# A nanobody against a phage head-tail adaptor

The surface that this nanobody covers on the phage head-tail adaptor combines β-strands with neighboring loops. It offers isoleucine and tyrosine side chains for packing, exposed backbone for hydrogen bonds, and positively charged arginines. All structures here are model-generated, and every effect on binding is predicted from them rather than measured.

Target sequence: MRAGLLTEPVTFKRATITKNEYGQEVTYWENYIITRGNVKYNTGNRAIENQEIINTYTVIFTVRSYHKIDESMRVLYNKRLYRILSINEDRQSTTIIGELINE

Starting nanobody: QVQLVETGGGLVQPGGSLRLSCTASGFTVRDADMNWVRQAPGKGLEWLSLILEGDDGTSYADSVKGRFTISRDNAKNTLYLQMNSLQPDDTAVYFCAREDLGGDSDSDGPFEHWGQGTQVTVSS

In silico complex, binder last:
Amino acid sequence: MRAGLLTEPVTFKRATITKNEYGQEVTYWENYIITRGNVKYNTGNRAIENQEIINTYTVIFTVRSYHKIDESMRVLYNKRLYRILSINEDRQSTTIIGELINE
Amino acid sequence: QVQLVETGGGLVQPGGSLRLSCTASGFTVRDADMNWVRQAPGKGLEWLSLILEGDDGTSYADSVKGRFTISRDNAKNTLYLQMNSLQPDDTAVYFCAREDLGGDSDSDGPFEHWGQGTQVTVSS
Repeated sequence: MRAGLLTEPVTFKRATITKNEYGQEVTYWENYIITRGNVKYNTGNRAIENQEIINTYTVIFTVRSYHKIDESMRVLYNKRLYRILSINEDRQSTTIIGELINE
Repeated sequence: QVQLVETGGGLVQPGGSLRLSCTASGFTVRDADMNWVRQAPGKGLEWLSLILEGDDGTSYADSVKGRFTISRDNAKNTLYLQMNSLQPDDTAVYFCAREDLGGDSDSDGPFEHWGQGTQVTVSS
């Protein structure tokens, strides 16, 4: 294991709009950036279960600042998909707040 | 001691191809996330590509996706960048860089270890 806090595999996805065989527009989410980041569940010390599931649906991702990320993208982590609620860019890292997308 | 040496740059005509090499010592390339970056004259660093340790995947900046391919040869401890369909805008010094995954935000840049670079010039 390399030293540091950016250890979790994190994939950013970008929307591609195509048409199906009936001419309807459909959105496909394709991989844009496959990288590593730090992942923190936005839960309190006591919040692990059902009521805090709403809070645990919010996750904080930290990745390197050289990735160009915007709010239209989505984050795939641990087989779960998150919409991006906010992005805070710093000189060396980018912090992203994600909300779990229900399937 | 970590050392990275880039080679393979040169002068090429528009539409041409080059393959850059980055030979590493002091660490095993397969065990690190590795990047290619470039710096055009008078401009800042531009991230181009990342290959994750092992076989975990590759990523490319939009400016080079479809034209450049990152790869490595673990037996030679060497990282490669295959560059196709080169254009004058690709003229730059190209660097390979080891990803600093320490989470240490004390450094002013995104990379702790990188080489001296190799010049690529695309000109008719």

Residues are numbered sequentially along each chain, without an antibody numbering scheme.

At the start, the binder's framework residue W47 and CDR2 residues L50, L52 and S59 cover the target strand from I33 to T35. Binder D33 and D56 form salt bridges with target R36, while E99, P110 and F111 of CDR3 gather around target Y66.

## The central strand and the flanking loops

The first mutant combines L52V, G103Y and D104Q, and it is predicted to bind much more weakly than the start. Binder L52 originally rests against target I34 and T35, G103 grazes target G4, and D104 has no lasting partner. The mutant cannot be placed reliably. Valine may be too short to cover the strand, but the swaps cannot be judged separately.

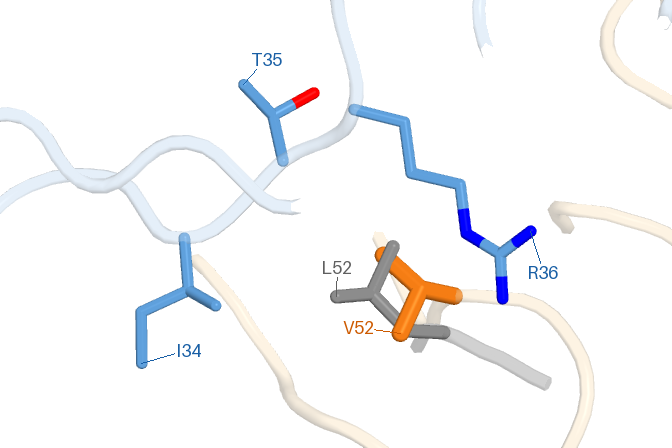
L52V beside target I34, T35 and R36, with the old side chain gray, the new one orange and the target's residues blue. In every panel, a dashed line is a polar contact in that particular model; the discussion ignores those that don't recur across predictions.

Together, D33Y, L101W and F111V underperform badly in silico. They alter the binder's salt bridge to target R36, a residue whose backbone bonds to target G4, and a ring lying against target Y66. No dependable arrangement emerges, so lost charge, added bulk and reduced aromatic packing all remain possible causes.

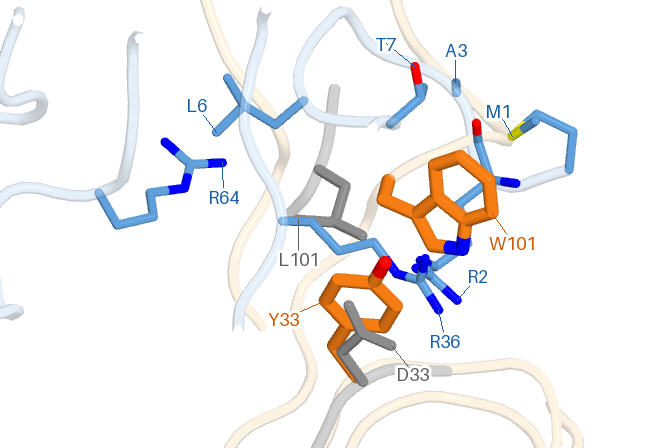
L101W and D33Y laid onto the earlier design's pose, near target residues including R2, L6, R36 and R64.

D56Y alone leaves predicted binding about the same. The salt bridge to target R36 disappears, the tyrosine finds no regular partner, and binder P110 stops packing against target Y66. This particular ion pair seems dispensable, perhaps because binder D33 also pairs with the arginine. The start remains the best design so far.

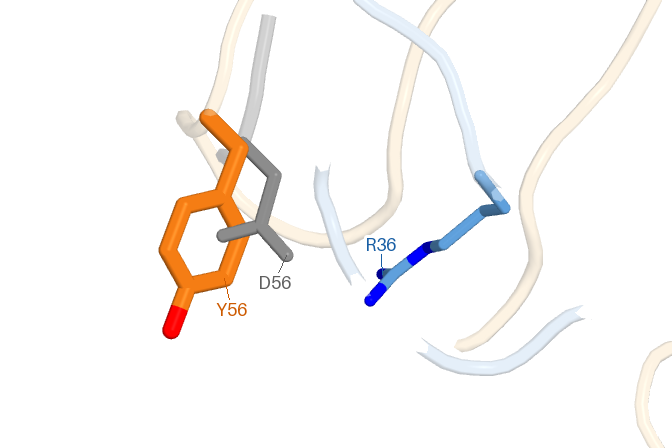
D56Y beside target R36.

G109E is computed to be highly favorable. Where glycine only brushes target Q92, the glutamate hydrogen-bonds to it through its backbone. Binder N35 gains a hydrogen bond to target Y66, and binder E99 and L101 settle against target R64 and L6 respectively, although P110 loses its packing on the target tyrosine. Because the bond to Q92 uses the main chain, the benefit may come from a better seated CDR3 more than from the charge. G109E is carried forward.

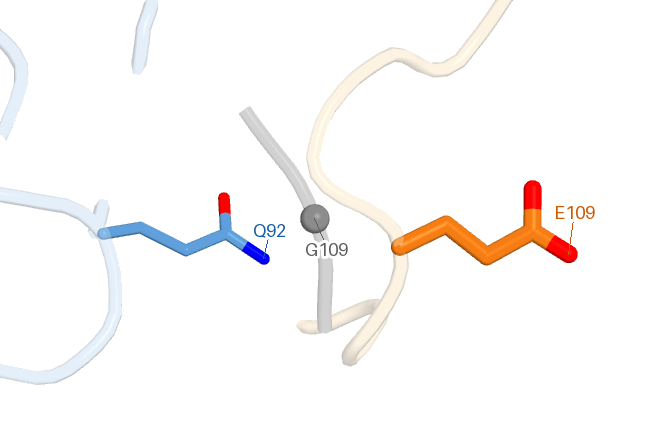
G109E beside target Q92.

## The target's N-terminal segment and the strand under CDR2

With L50I, D100G and G102D, the modelled interface deteriorates sharply relative to the best design so far. Binder L50 packs against target T35, whereas isoleucine only skims I34 and T35. Binder position 100 stays in marginal contact, and 102 remains unpaired. Despite some new packing elsewhere, the bond from binder N35 to target Y66 and the contact of L101 with target L6 vanish. Poorer strand coverage or a looser CDR3 could be responsible.

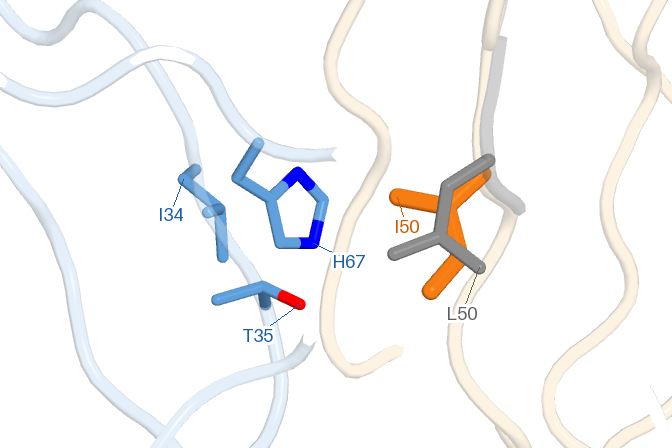
L50I among target I34, T35 and H67.

The single swap L52A is predicted to bind far worse. Alanine lacks the carbons with which leucine covers target I34 and T35, and the mutant has no trustworthy placement. As nothing else changes, this suggests that the leucine's nonpolar packing helps anchor the nanobody.

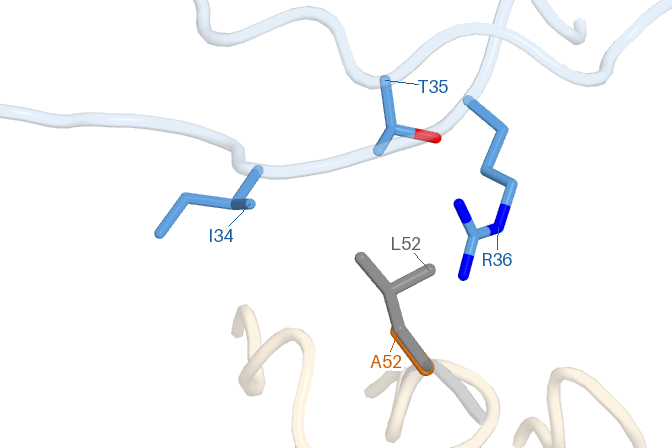
L52A laid onto the earlier design's pose, beside target I34, T35 and R36.

G102S, also tried alone, is computed to be strongly unfavorable. The glycine has no consistent contact, and serine adds only a light touch on target A3 and L5. Meanwhile binder N35, L101 and E109 lose their respective interactions with target Y66, L6 and Q92. Glycine permits backbone angles that serine disfavors, and this version of CDR3 may rely on them.

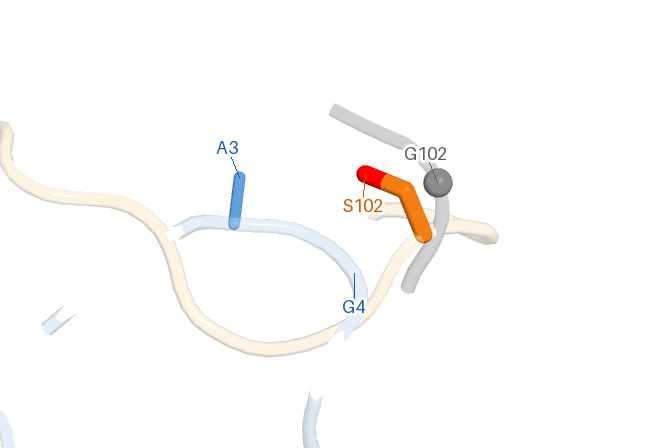
G102S near target A3 and G4.

## The target's arginines and Y66

A mutant carrying N35S, L52I and E99Q underperforms by a wide margin in silico. Binder S35 lacks the hydrogen bond to target Y66. Q99 keeps its own bond to that tyrosine but gives up the salt bridge and packing with target R64, while I52 still covers target I34 and T35. The nanobody shifts, and its E53 replaces D56 as a partner of target R36. The lost polar contacts are a plausible cause, though no swap is isolated.

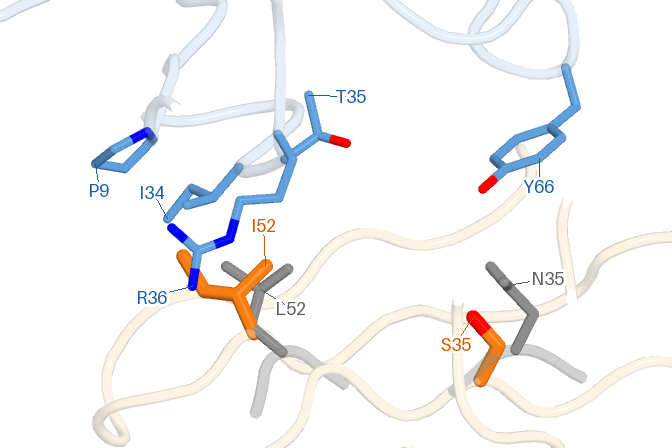
L52I and N35S with target P9, I34, T35, R36 and Y66.

The combination of D33Y, S59T and D100S is predicted to bind more weakly. Binder Y33 trades the salt bridge with target R36 for packing and bonds to the backbone of target L6. T59 preserves serine's strand contacts, and the S100 backbone bonds to target R64. Among other rearrangements, binder W47 and L101 lose their packing against target I33 and L6, which may outweigh the added polar contacts.

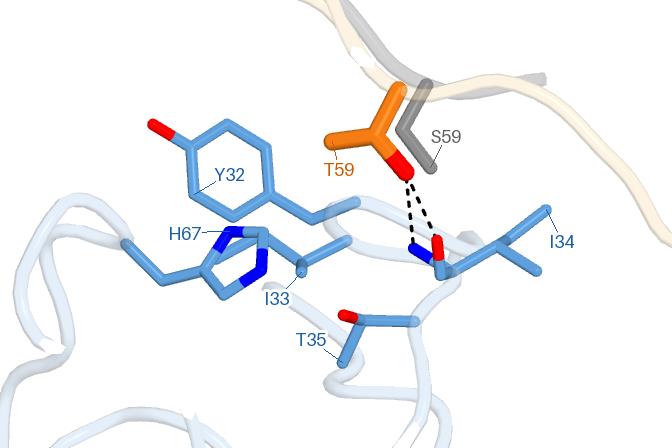
S59T beside target Y32, I33, I34, T35 and H67.

D33G, D100T and D108S together are computed to be very unfavorable. The original binder D33 and D108 pair with target R36 and R91, while D100 just reaches target A3. The mutant's position on the target is uncertain. Stripping so much negative charge from a binder facing arginines is a reasonable, unproven explanation.

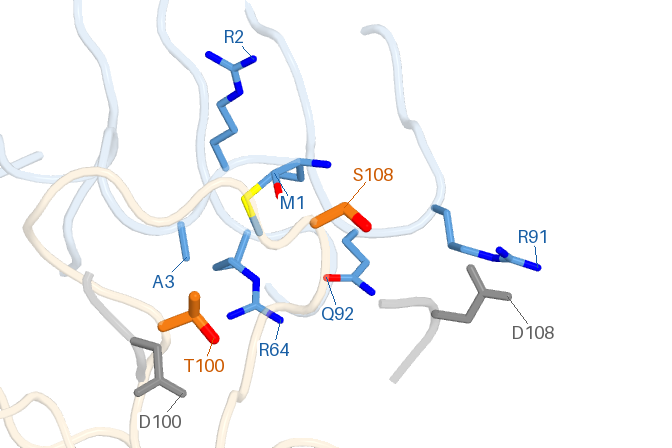
D108S and D100T laid onto the earlier design's pose, near target residues including A3, R64, R91 and Q92.

After E53D, E99D and E109D, the modelled interface deteriorates greatly. Each side chain keeps its charge but is shortened by a methylene. Binder D53 gains a salt bridge with target R36, D109 retains the backbone bond to target Q92, and D99 holds its polar links to target R64 and Y66 but no longer packs against the arginine. These modest changes do not readily explain so large a drop.

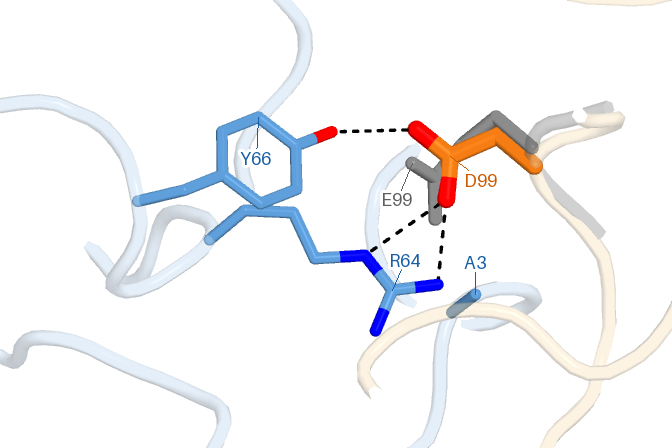
E99D with target A3, R64 and Y66.

The mutant with L52T, D104N and F111L is predicted to bind much worse. Beforehand, binder L52 covers target I34 and T35, D104 grazes target R2, and F111 leans on target Y66. No reliable complex results. A smaller, polar residue on the strand and the loss of an aromatic ring could each erode packing.

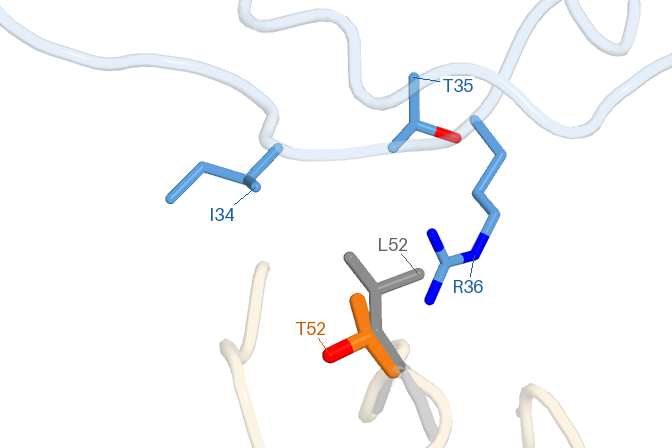
L52T laid onto the earlier design's pose, beside target I34, T35 and R36.

## The middle of CDR3 and the strand contacts

Combining R30G, G102S and G103F gives a mutant that outperforms the best design so far in silico. Binder G103 hardly meets target A3, but phenylalanine lies against target L6, R64, Q92 and S93. S102 brushes target A3 and G4, and binder position 30 has no steady partner before or after. Binder S105 gains a main-chain bond with target Q92, while L101 loses its packing on target L6.

The ring, able to cover both leucine and the flat end of arginine, is the likeliest contributor, though it is not tested alone. G102S, strongly unfavorable by itself, is either offset or accommodated here. All three swaps are carried forward with G109E.

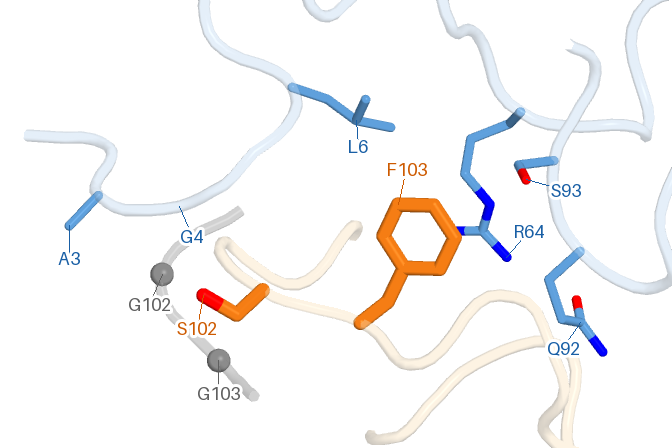
G103F and G102S, with the old binder laid onto the new pose, near target A3, G4, L6, R64, Q92 and S93.

L52N, S59F and F103V jointly underperform severely in silico. Binder L52 and S59 hold the target strand between I33 and R36, and F103 covers the patch around target L6. The mutant cannot be positioned with confidence. Asparagine puts polarity into a packing site, phenylalanine lacks serine's hydrogen-bonding hydroxyl, and valine has little of a ring's reach, so any of them might contribute.

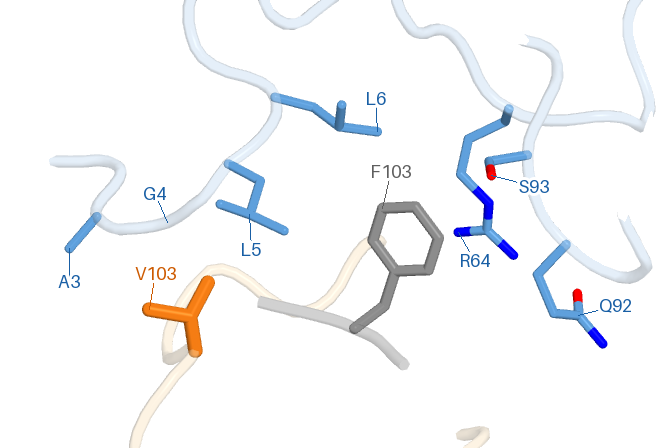
F103V laid onto the earlier design's pose, near target residues including L6, R64, Q92 and S93.

With D33I and L101F, the nanobody is predicted to bind more tightly. Binder I33 packs against target R36 in place of the salt bridge, and binder E53 now pairs with that arginine. Whereas L101 only skims target G4 to L6, F101 forms a hydrogen bond with L6 between their backbones. Binder E99 also gains packing on target L6, though L50 loses its hold on target T35. Nonpolar cover for the arginine, a closer backbone fit, or both may explain the gain. Both swaps are kept.

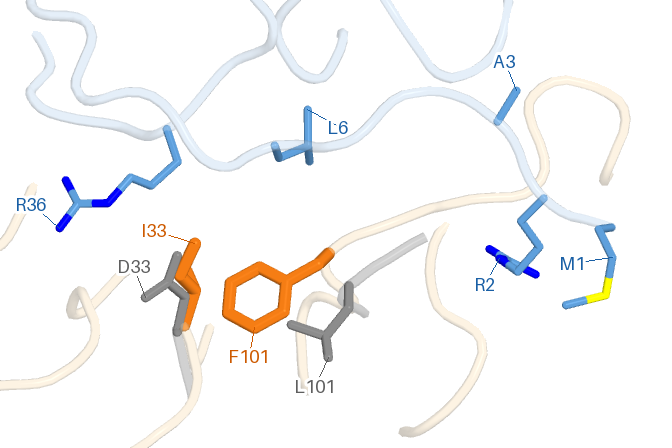
L101F and D33I with target M1, R2, A3, L6 and R36.

The set L50F, D106G and P110G is computed to be markedly unfavorable. Binder L50 lightly touches target I34, T35, Y66 and H67, while the backbones of D106 and P110 bond to target R91 and R64. Without a credible placement of the mutant, crowding by the ring and extra flexibility from the glycines remain conjectures.

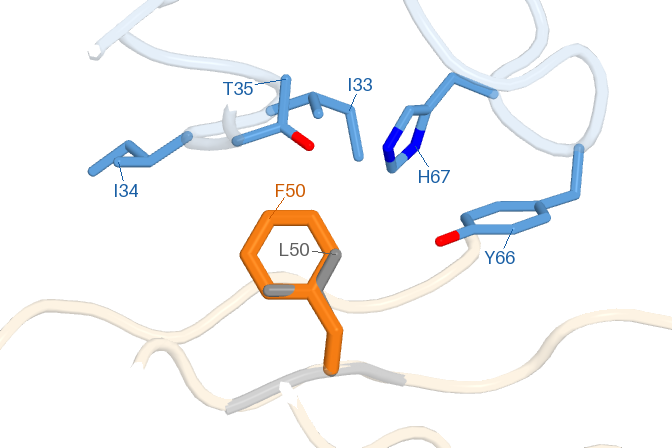
L50F laid onto the earlier design's pose, among target I33, I34, T35, Y66 and H67.

Pairing S59Y with S102M is predicted to make binding far weaker. Binder S59 sits against target I33 and bonds to the I34 backbone, and S102 now rests on target R2. The mutant's binding geometry is unresolved. Both replacements are much larger than serine and may not fit so close to the target.

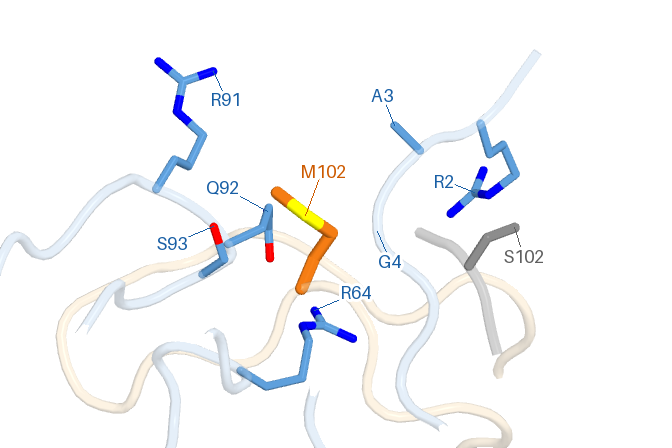
S102M laid onto the earlier design's pose, near target residues including R2, A3, G4 and R64.

## The whole interface

The best design overall is the mutant that adds D33I and L101F to R30G, G102S, G103F and G109E. It is predicted to bind far better than the start, and its interface is modelled with confidence.

Final sequence: QVQLVETGGGLVQPGGSLRLSCTASGFTVGDAIMNWVRQAPGKGLEWLSLILEGDDGTSYADSVKGRFTISRDNAKNTLYLQMNSLQPDDTAVYFCAREDFSFDSDSDEPFEHWGQGTQVTVSS

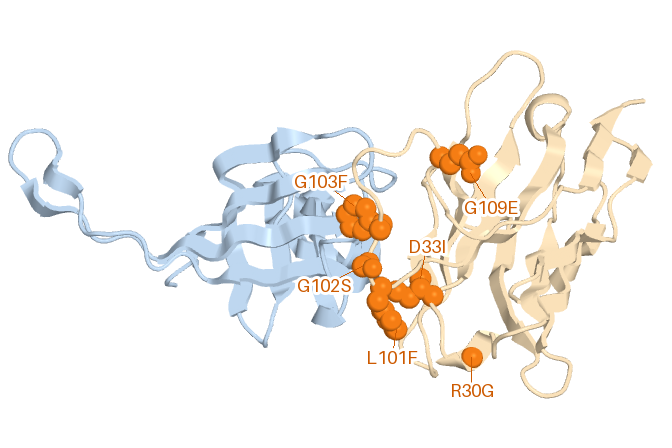
The final complex, with the target pale blue, the binder pale orange and the side chains that differ from the start as orange spheres.

The predictions favor nonpolar cover for the target's I33 to R36 strand and Y66, supplied by binder W47, F111 and L52, with the most direct evidence for the leucine. A small hydroxyl residue at binder position 59 suits the strand's backbone. Target R36 accepts isoleucine at binder position 33 while E53 and D56 supply charge, and binder D62, E99, D108 and E112 pair with target R14, R64, R91 and R2 respectively.

In CDR3, the predictions favor glutamate at 109, possibly for its effect on the loop, since it is not a prominent contact in the final complex. They also favor phenylalanines at 101 and 103 near target L6, each supported only in combination with other swaps. They argue against shrinking L52 or introducing G102S alone and, less certainly, against bulk at 59 or 102, smaller residues at 111, shortening or neutralizing E99, and new glycines in CDR3.